The target was an RNase H type-1 domain-containing protein from Jeotgalibaca, with the sequence: MIRLFIDGGSNPKKQCSSIGILLINNGRQTQIGQKLANYVDNHQAEYLALIKSLELLIENELTEQLILCHSDSKMLVDAVNKHYTSNDKYKYLLEKLLSLLQHFSNFHLKWISEKENRGAHELAKQALYSK

The starting design was a 66-residue minibinder: MKISDISEEQYKPVVKNILKNIRKKKKNMKDKDEIKFLKEFKEIARFYENEEIYRFGVREFIKVLQ

Structure prediction before any mutation:
Amino acid sequence: MIRLFIDGGSNPKKQCSSIGILLINNGRQTQIGQKLANYVDNHQAEYLALIKSLELLIENELTEQLILCHSDSKMLVDAVNKHYTSNDKYKYLLEKLLSLLQHFSNFHLKWISEKENRGAHELAKQALYSK
Amino acid sequence: MKISDISEEQYKPVVKNILKNIRKKKKNMKDKDEIKFLKEFKEIARFYENEEIYRFGVREFIKVLQ
Repeated sequence: MIRLFIDGGSNPKKQCSSIGILLINNGRQTQIGQKLANYVDNHQAEYLALIKSLELLIENELTEQLILCHSDSKMLVDAVNKHYTSNDKYKYLLEKLLSLLQHFSNFHLKWISEKENRGAHELAKQALYSK
Repeated sequence: MKISDISEEQYKPVVKNILKNIRKKKKNMKDKDEIKFLKEFKEIARFYENEEIYRFGVREFIKVLQ
């Protein structure tokens, strides 16, 4: 069983973006904070955090695990669970996510508050301002 | 999400997908695999805050064993 927490970071003034990923596998934590090569908005960063998480799970052959994913982005959670977004800006990212999700047998995603997502948030925030 | 907010339409496909994997493995299933699947139903029920997921999952799992 894997518990996954994701968050995106974005600073329009500094034109930088990041992702934060907290992965808990049977009590072992993997913490990933990554500054993105290009600026994206906060919603795009949320999509990219989940995309990176799924790619890591595929690369590590963990796609058959029960995966319980948590996000504080209502837009991301609704789009993924409905398999649809009306916003053309995010359609390509959603299509990428849904393609990756085809590899997973037992993936679940729910919304949580920012207070409940502090681990991923701090990873994204620290990476956002890294050199 | 509160337990009252999850409909039968939301949780039954989740449980049925888990049971599909059990049915594929039934020929070589060990007792520890059965315990693992029951624990997964419990964790999913906790995750969605809906104990009907666990009750439904256990009921359908017993049918698979018969």

The site comprised the target's strand residues Arg3, Leu68, Cys69, His70, His108, Leu109 and Lys110, and its loop residues Met1, Leu66, Ser105 and Asn106. The starting binder met it mainly through Glu40, Glu43, Ile44, Phe47 and Tyr48 of its second helix. All structures and effects on binding described here were computed predictions, not measurements. Each variant was built on, and compared with, the best design so far, called the template.

## Variant 1

The binder received Glu40Gln + Glu43Ala + Phe47Leu + Glu49Ala. Glu40 had rested on the target's Leu66, Glu43 had touched Met1 and formed a salt bridge with Arg3, and Glu49 had grazed Lys110. Phe47 had lain against Leu68, Cys69, His70, His108, Leu109 and Lys110, with a backbone hydrogen bond to the last. The variant ranked far lower and could not be placed reliably. Losing the broad ring and the salt bridge together was a plausible cause.

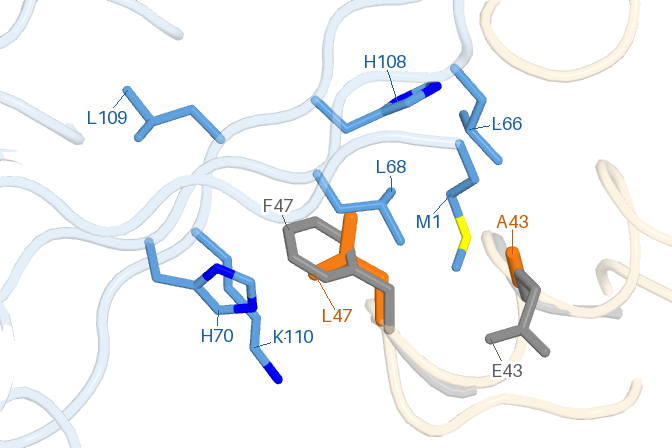
Phe47Leu and Glu43Ala overlaid on the template's pose near target Met1, His70 and Lys110, with old side chains gray, new ones orange and target residues blue. These views use one predicted model apiece and draw its polar contacts as dashes; the discussion ignores those that don't recur across predictions.

## Variant 2

In Asn17Gln + Ile44Thr + Phe47Tyr, binder Asn17 had made no lasting contact, Ile44 had packed against target Leu66 and His108, and Phe47 had covered the strands. Predicted affinity decreased sharply, and no dependable pose emerged. Both second-helix changes added hydroxyl groups, which may have been costly to bury.

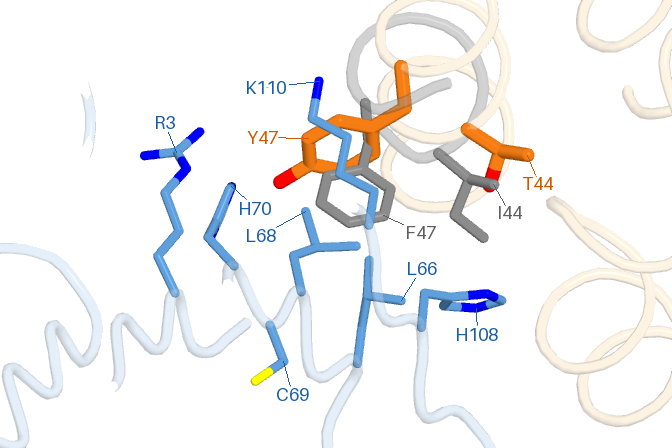
Phe47Tyr and Ile44Thr overlaid on the template's pose, with target Leu66, His70 and His108.

## Variant 3

Glu40Leu + Glu43Leu + Ile44Lys replaced the binder residues that had touched target Leu66, Met1, Arg3 and His108. The combination was predicted to be severely damaging, and its placement was uncertain. It removed Arg3's acidic partner and put a charge where isoleucine had offered nonpolar packing, either of which could have contributed.

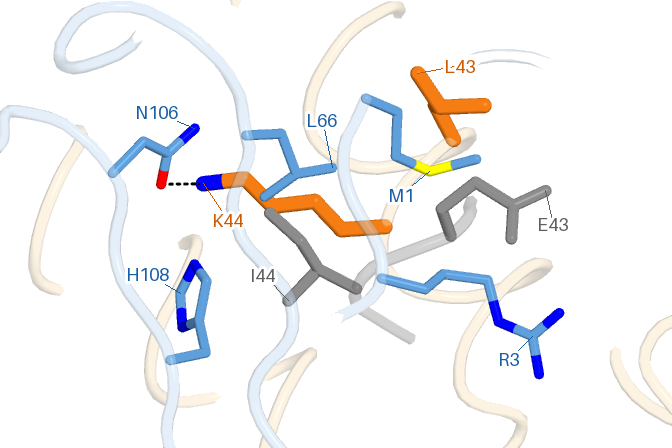
Ile44Lys and Glu43Leu beside target Arg3, Leu66 and His108.

## Variant 4

Next came Asn17Gly + Asn21Glu + Glu40Gln + Arg46Glu. Binder Asn21 had brushed target Ser105 and Glu40 had lain on Leu66, while Asn17 and Arg46 had no regular partners. The variant was inferior by the score. Without a trustworthy pose, the contacts could not explain why.

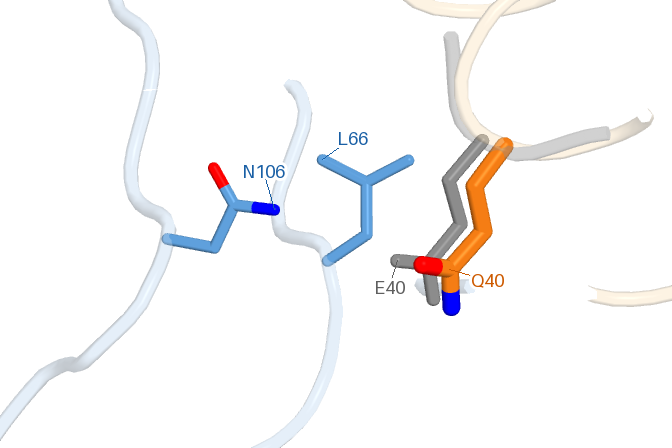
Glu40Gln with target Leu66 and Asn106.

## Variant 5

Lys20Arg + Ile22Val + Lys30Thr altered binder residues in the first helix and the following loop, none in steady contact with the target. The variant ranked higher and became the template. The pose shifted: Arg20 just reached target Ser105, binder Asn17 settled against Asn106, and Ile44 left Leu66. Val22 and Thr30 still had no partners, so the benefit may have come indirectly, from reseating the first helix.

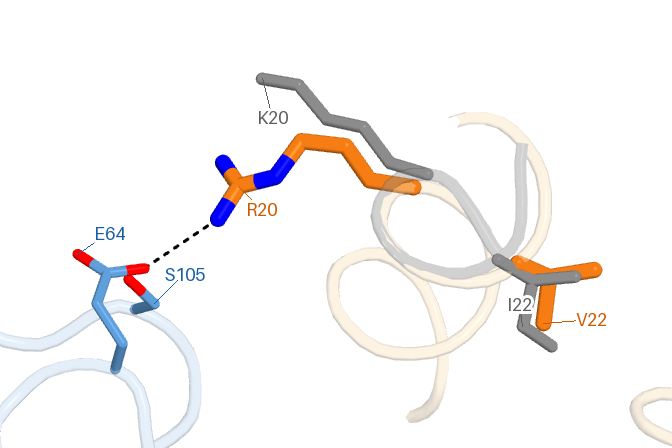
Lys20Arg and Ile22Val, with the old binder overlaid on the new pose, near target Glu64 and Ser105.

## Variant 6

In Met1Glu + Asn17His + Arg20Asn, the binder's own Met1 had been free of steady contacts, Asn17 had packed against target Ser105 and Asn106, and Arg20 had grazed Ser105. By the model, this variant was less likely to bind, and it found no reliable position. A bulkier histidine might have fitted poorly against the target loop.

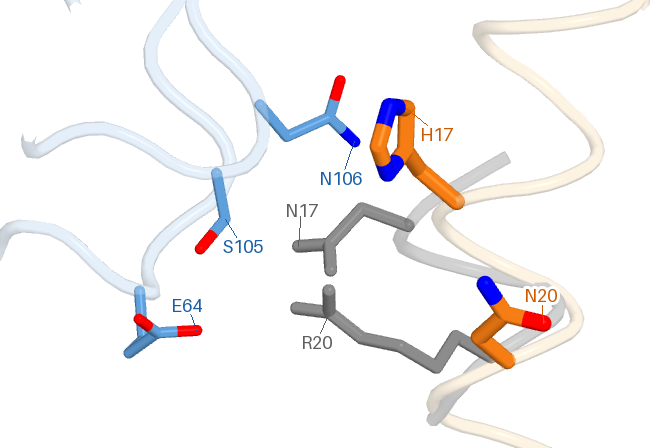
Asn17His and Arg20Asn overlaid on the template's pose, with target Glu64, Ser105 and Asn106.

## Variant 7

Met1Gln + Ile18Thr + Glu40Gln changed the binder's uninvolved first residue, an isoleucine that had skimmed target Leu66 and Asn106, and the glutamate on Leu66. Predicted affinity increased greatly, and the variant took over as template. Thr18 formed a hydrogen bond with Asn106, Gln40 stayed on Leu66, and Gln1 had no partner. Binder Asn21 also gained a hydrogen bond to Ser105, and Ile44 returned to Leu66.

Threonine's hydroxyl presumably suited the asparagine amide, and neutral glutamine may have sat more comfortably beside leucine. Gln40 had also appeared in two lower-ranked variants, however, and no change could be credited alone.

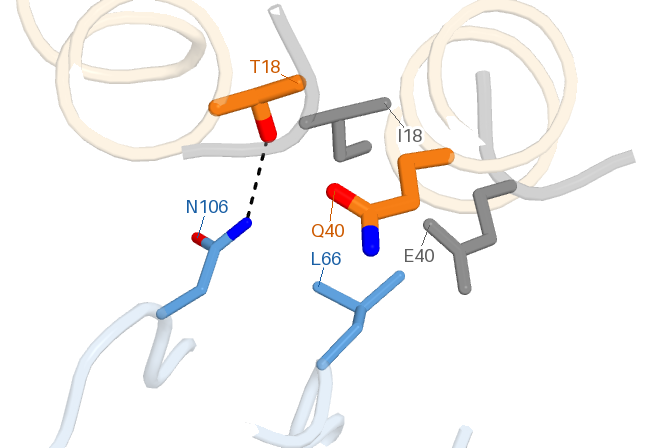
Glu40Gln and Ile18Thr beside target Leu66 and Asn106.

## Variant 8

The changes were Asn17Gly + Asn21Ala + Lys24Arg + Asp31Lys. Binder Asn17 had lain against target Asn106 and Asn21 had been hydrogen-bonded to Ser105; the other two had no consistent contacts. The set was predicted to be advantageous and was carried forward. Gly17 only skirted Ser105 and Asn106, while Ala21, Arg24 and Lys31 had no steady partners. Binder Glu43 regained its salt bridge with Arg3, which had lapsed. Smaller side chains may have eased the fit, though Gly17 had not sufficed in variant 4.

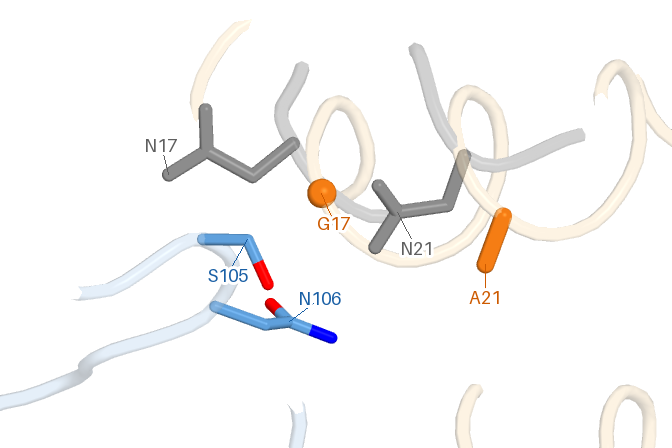
Asn17Gly and Asn21Ala next to target Ser105 and Asn106.

## Variant 9

Gly17Lys + Glu43Met + Phe47Tyr + Glu49Leu replaced the binder's glycine beside target Ser105 and Asn106, its ring on the strands, and the glutamates now paired with Arg3 and Lys110. The variant was far inferior by the score and lacked a credible pose. Neither new residue at 43 or 49 could form a salt bridge, which probably contributed.

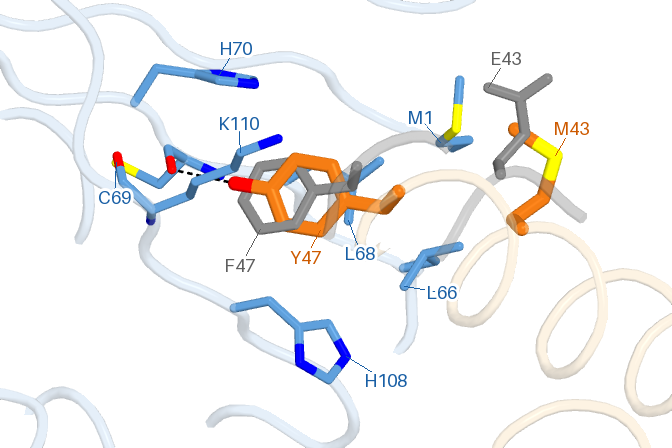
Phe47Tyr and Glu43Met among target Met1, Leu68, His70 and Lys110.

## Variant 10

Glu43Arg + Phe47Trp + Glu49Asn again altered the central ring and the binder's partners for target Arg3 and Lys110. The result ranked much lower. Trp47 kept most of phenylalanine's contacts, losing Cys69 but adding a hydrogen bond to His70. Arg43 packed against target Met1 and Leu68 but brought its positive charge close to Arg3, and Asn49 let go of Lys110. Repulsion and the lost salt bridges likely outweighed anything tryptophan offered.

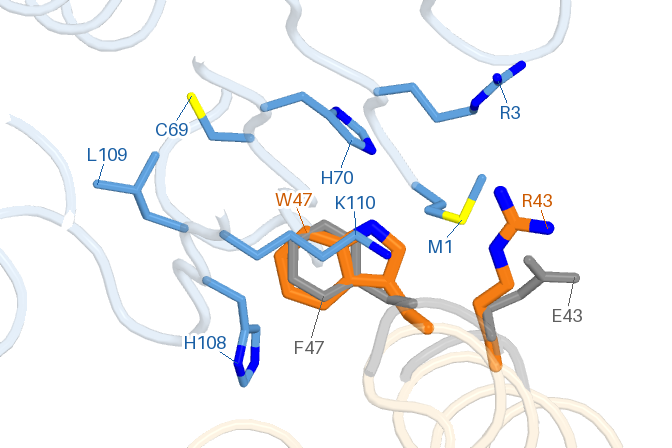
Phe47Trp and Glu43Arg with target Arg3, His70 and Lys110.

## Variant 11

In Ile6Met + Val14Ser + Glu34Ile + Tyr48Glu, binder Tyr48 had both packed against and hydrogen-bonded to target His108, which Val14 had touched lightly. Ile6 and Glu34 had no steady contacts. Predicted affinity decreased. Glu48 and Ser14 made only glancing contact with His108, and Met6 and Ile34 remained uninvolved. Glutamate apparently could not replace tyrosine's combination of ring and hydroxyl.

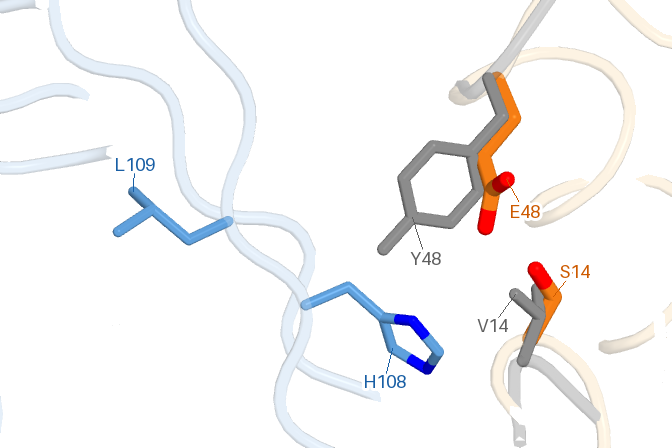
Tyr48Glu and Val14Ser near target His108 and Leu109.

## Variant 12

Ile44Met + Phe47Glu + Glu49Trp changed the binder residues that had rested on target Leu66 and His108, covered the strands, and paired with Lys110, respectively. The model judged binding far less likely and gave no firm placement. A carboxylate would probably have been a poor substitute for the ring against Leu68 and its neighbors, and tryptophan could not balance Lys110's charge.

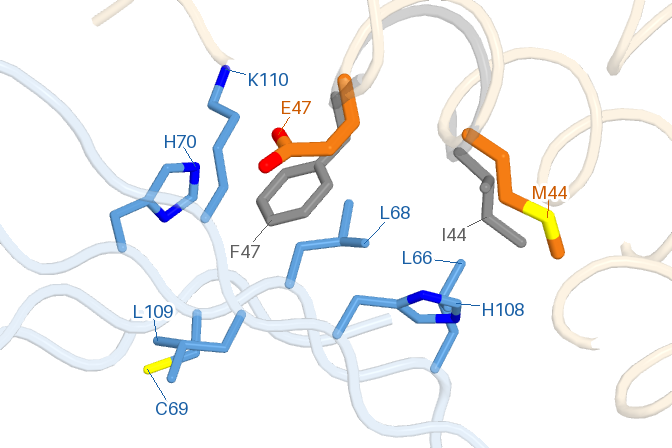
Phe47Glu and Ile44Met overlaid on the template's pose, with target Leu66, Leu68 and His108.

## Variant 13

Phe47Tyr + Tyr48Gln + Glu49Ile replaced consecutive binder residues that had engaged the target's strands, including His108 and Lys110. These changes were predicted to be highly damaging, and the pose was unresolved. Even the modest step to Tyr47 had now repeatedly accompanied large losses, although here the removal of Tyr48 and Glu49 could equally have been responsible.

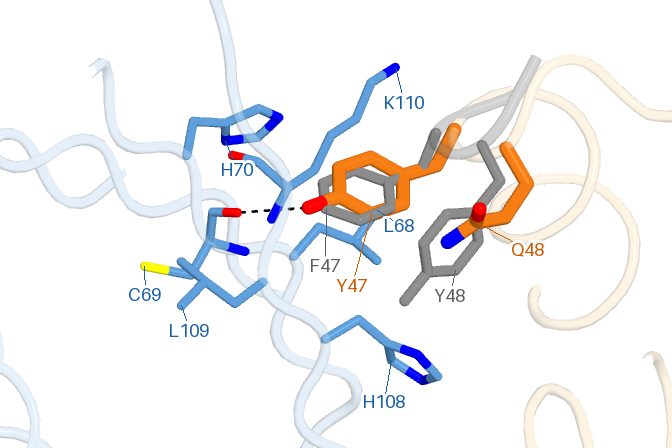
Phe47Tyr and Tyr48Gln with target His70, His108 and Lys110.

## Variant 14

In Val14Met + Glu43Ser + Tyr48Asn, binder Val14 had grazed target His108, Glu43 had contacted Met1 and Arg3, and Tyr48 had held His108. The variant ranked far below the template. Met14 packed against His108, and binder Arg20 gained a hydrogen bond to the Ser105 backbone. However, Ser43 retained only Met1, Asn48 had no steady contact, Ile44 lost His108 and Phe47 lost Cys69. First-helix gains seemingly could not offset a loosened second helix, even with Phe47 present.

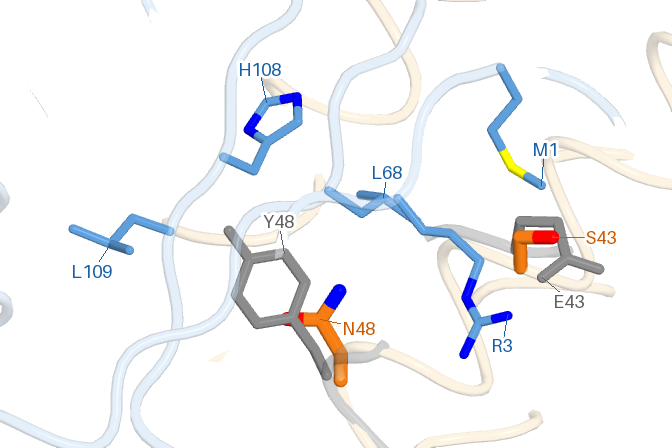
Glu43Ser and Tyr48Asn near target Met1, Arg3 and His108.

## Variant 15

Glu43Lys + Phe47Val + Tyr48Gln + Glu49Asp altered the binder's salt bridges to target Arg3 and Lys110, along with both rings on the strands. Predicted affinity fell steeply, with no convincing pose. Lysine would likely have repelled Arg3, while valine and glutamine offered less packing surface than the rings.

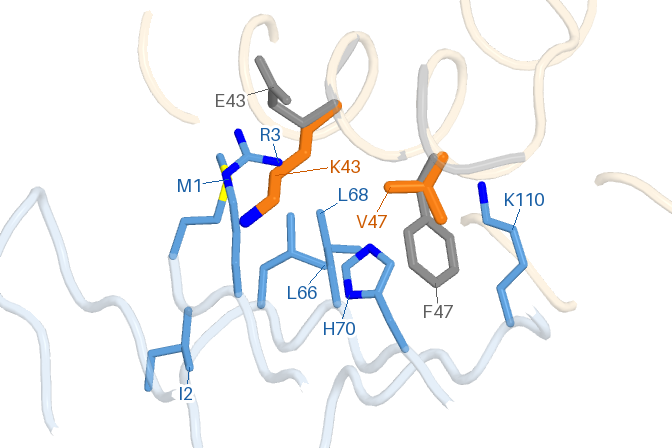
Phe47Val and Glu43Lys overlaid on the template's pose, with target Arg3, Leu68 and Lys110.

## Variant 16

Val14Ser + Gly17Thr + Tyr48Glu changed the binder's light contacts with target His108, Ser105 and Asn106, and the tyrosine bonded to His108. It was markedly inferior by the score. Ser14 and Glu48 scarcely reached His108, while Thr17 packed against Ser105 and Asn106. The drop exceeded that of variant 11, which shared Ser14 and Glu48. This hinted that bulk at position 17 was unhelpful, although the variants also differed at positions 6 and 34.

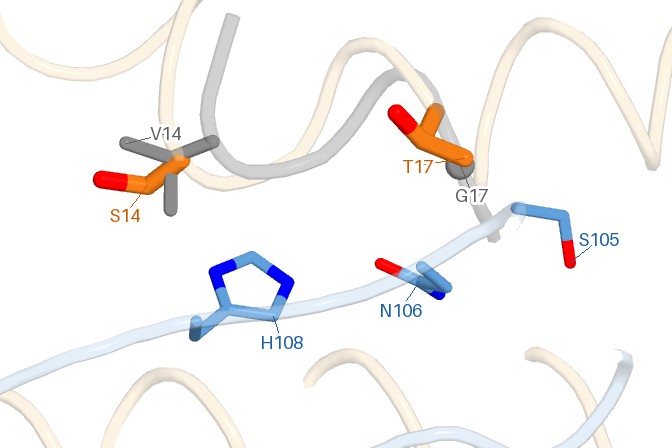
Gly17Thr and Val14Ser beside target Ser105, Asn106 and His108.

## The final design and the target's preferences

The best design was variant 8, which included the changes of variants 5 and 7: QKISDISEEQYKPVVKGTLRAVRRKKKNMTKKDEIKFLKQFKEIARFYENEEIYRFGVREFIKVLQ

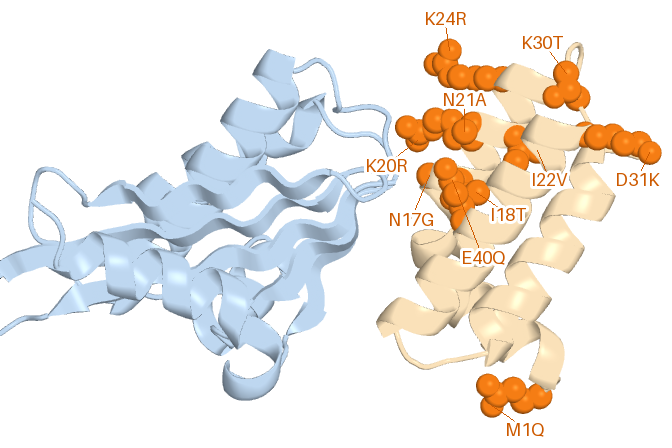
The whole final complex, with the target pale blue, the binder pale orange and side chains differing from the start as orange spheres.

It ranked far higher than the starting design, and its predicted interface was confident. Because changes always came in groups, the preferences at individual positions remained inferences.

The predictions favored keeping the binder's second-helix core: Phe47 across the target's strands, nonpolar Ile44 on Leu66 and His108, and Tyr48 offering His108 both a ring and a hydrogen bond. They also favored acidic residues on either side, Glu43 for target Arg3 and Glu49 for Lys110, although Glu49 was never changed without Phe47. Binder Arg46 remained near the like-charged Arg3, but the only variant replacing it had ranked lower.

Around this core, the model preferred designs with neutral Gln40 against target Leu66, a small hydrogen-bonding Thr18 at Asn106, and little bulk at binder positions 17 and 21. The predictions argued against positive charge at position 43, polar or charged residues at 44, and the loss of either ring, and no variant replacing Phe47, even with another aromatic, approached its template.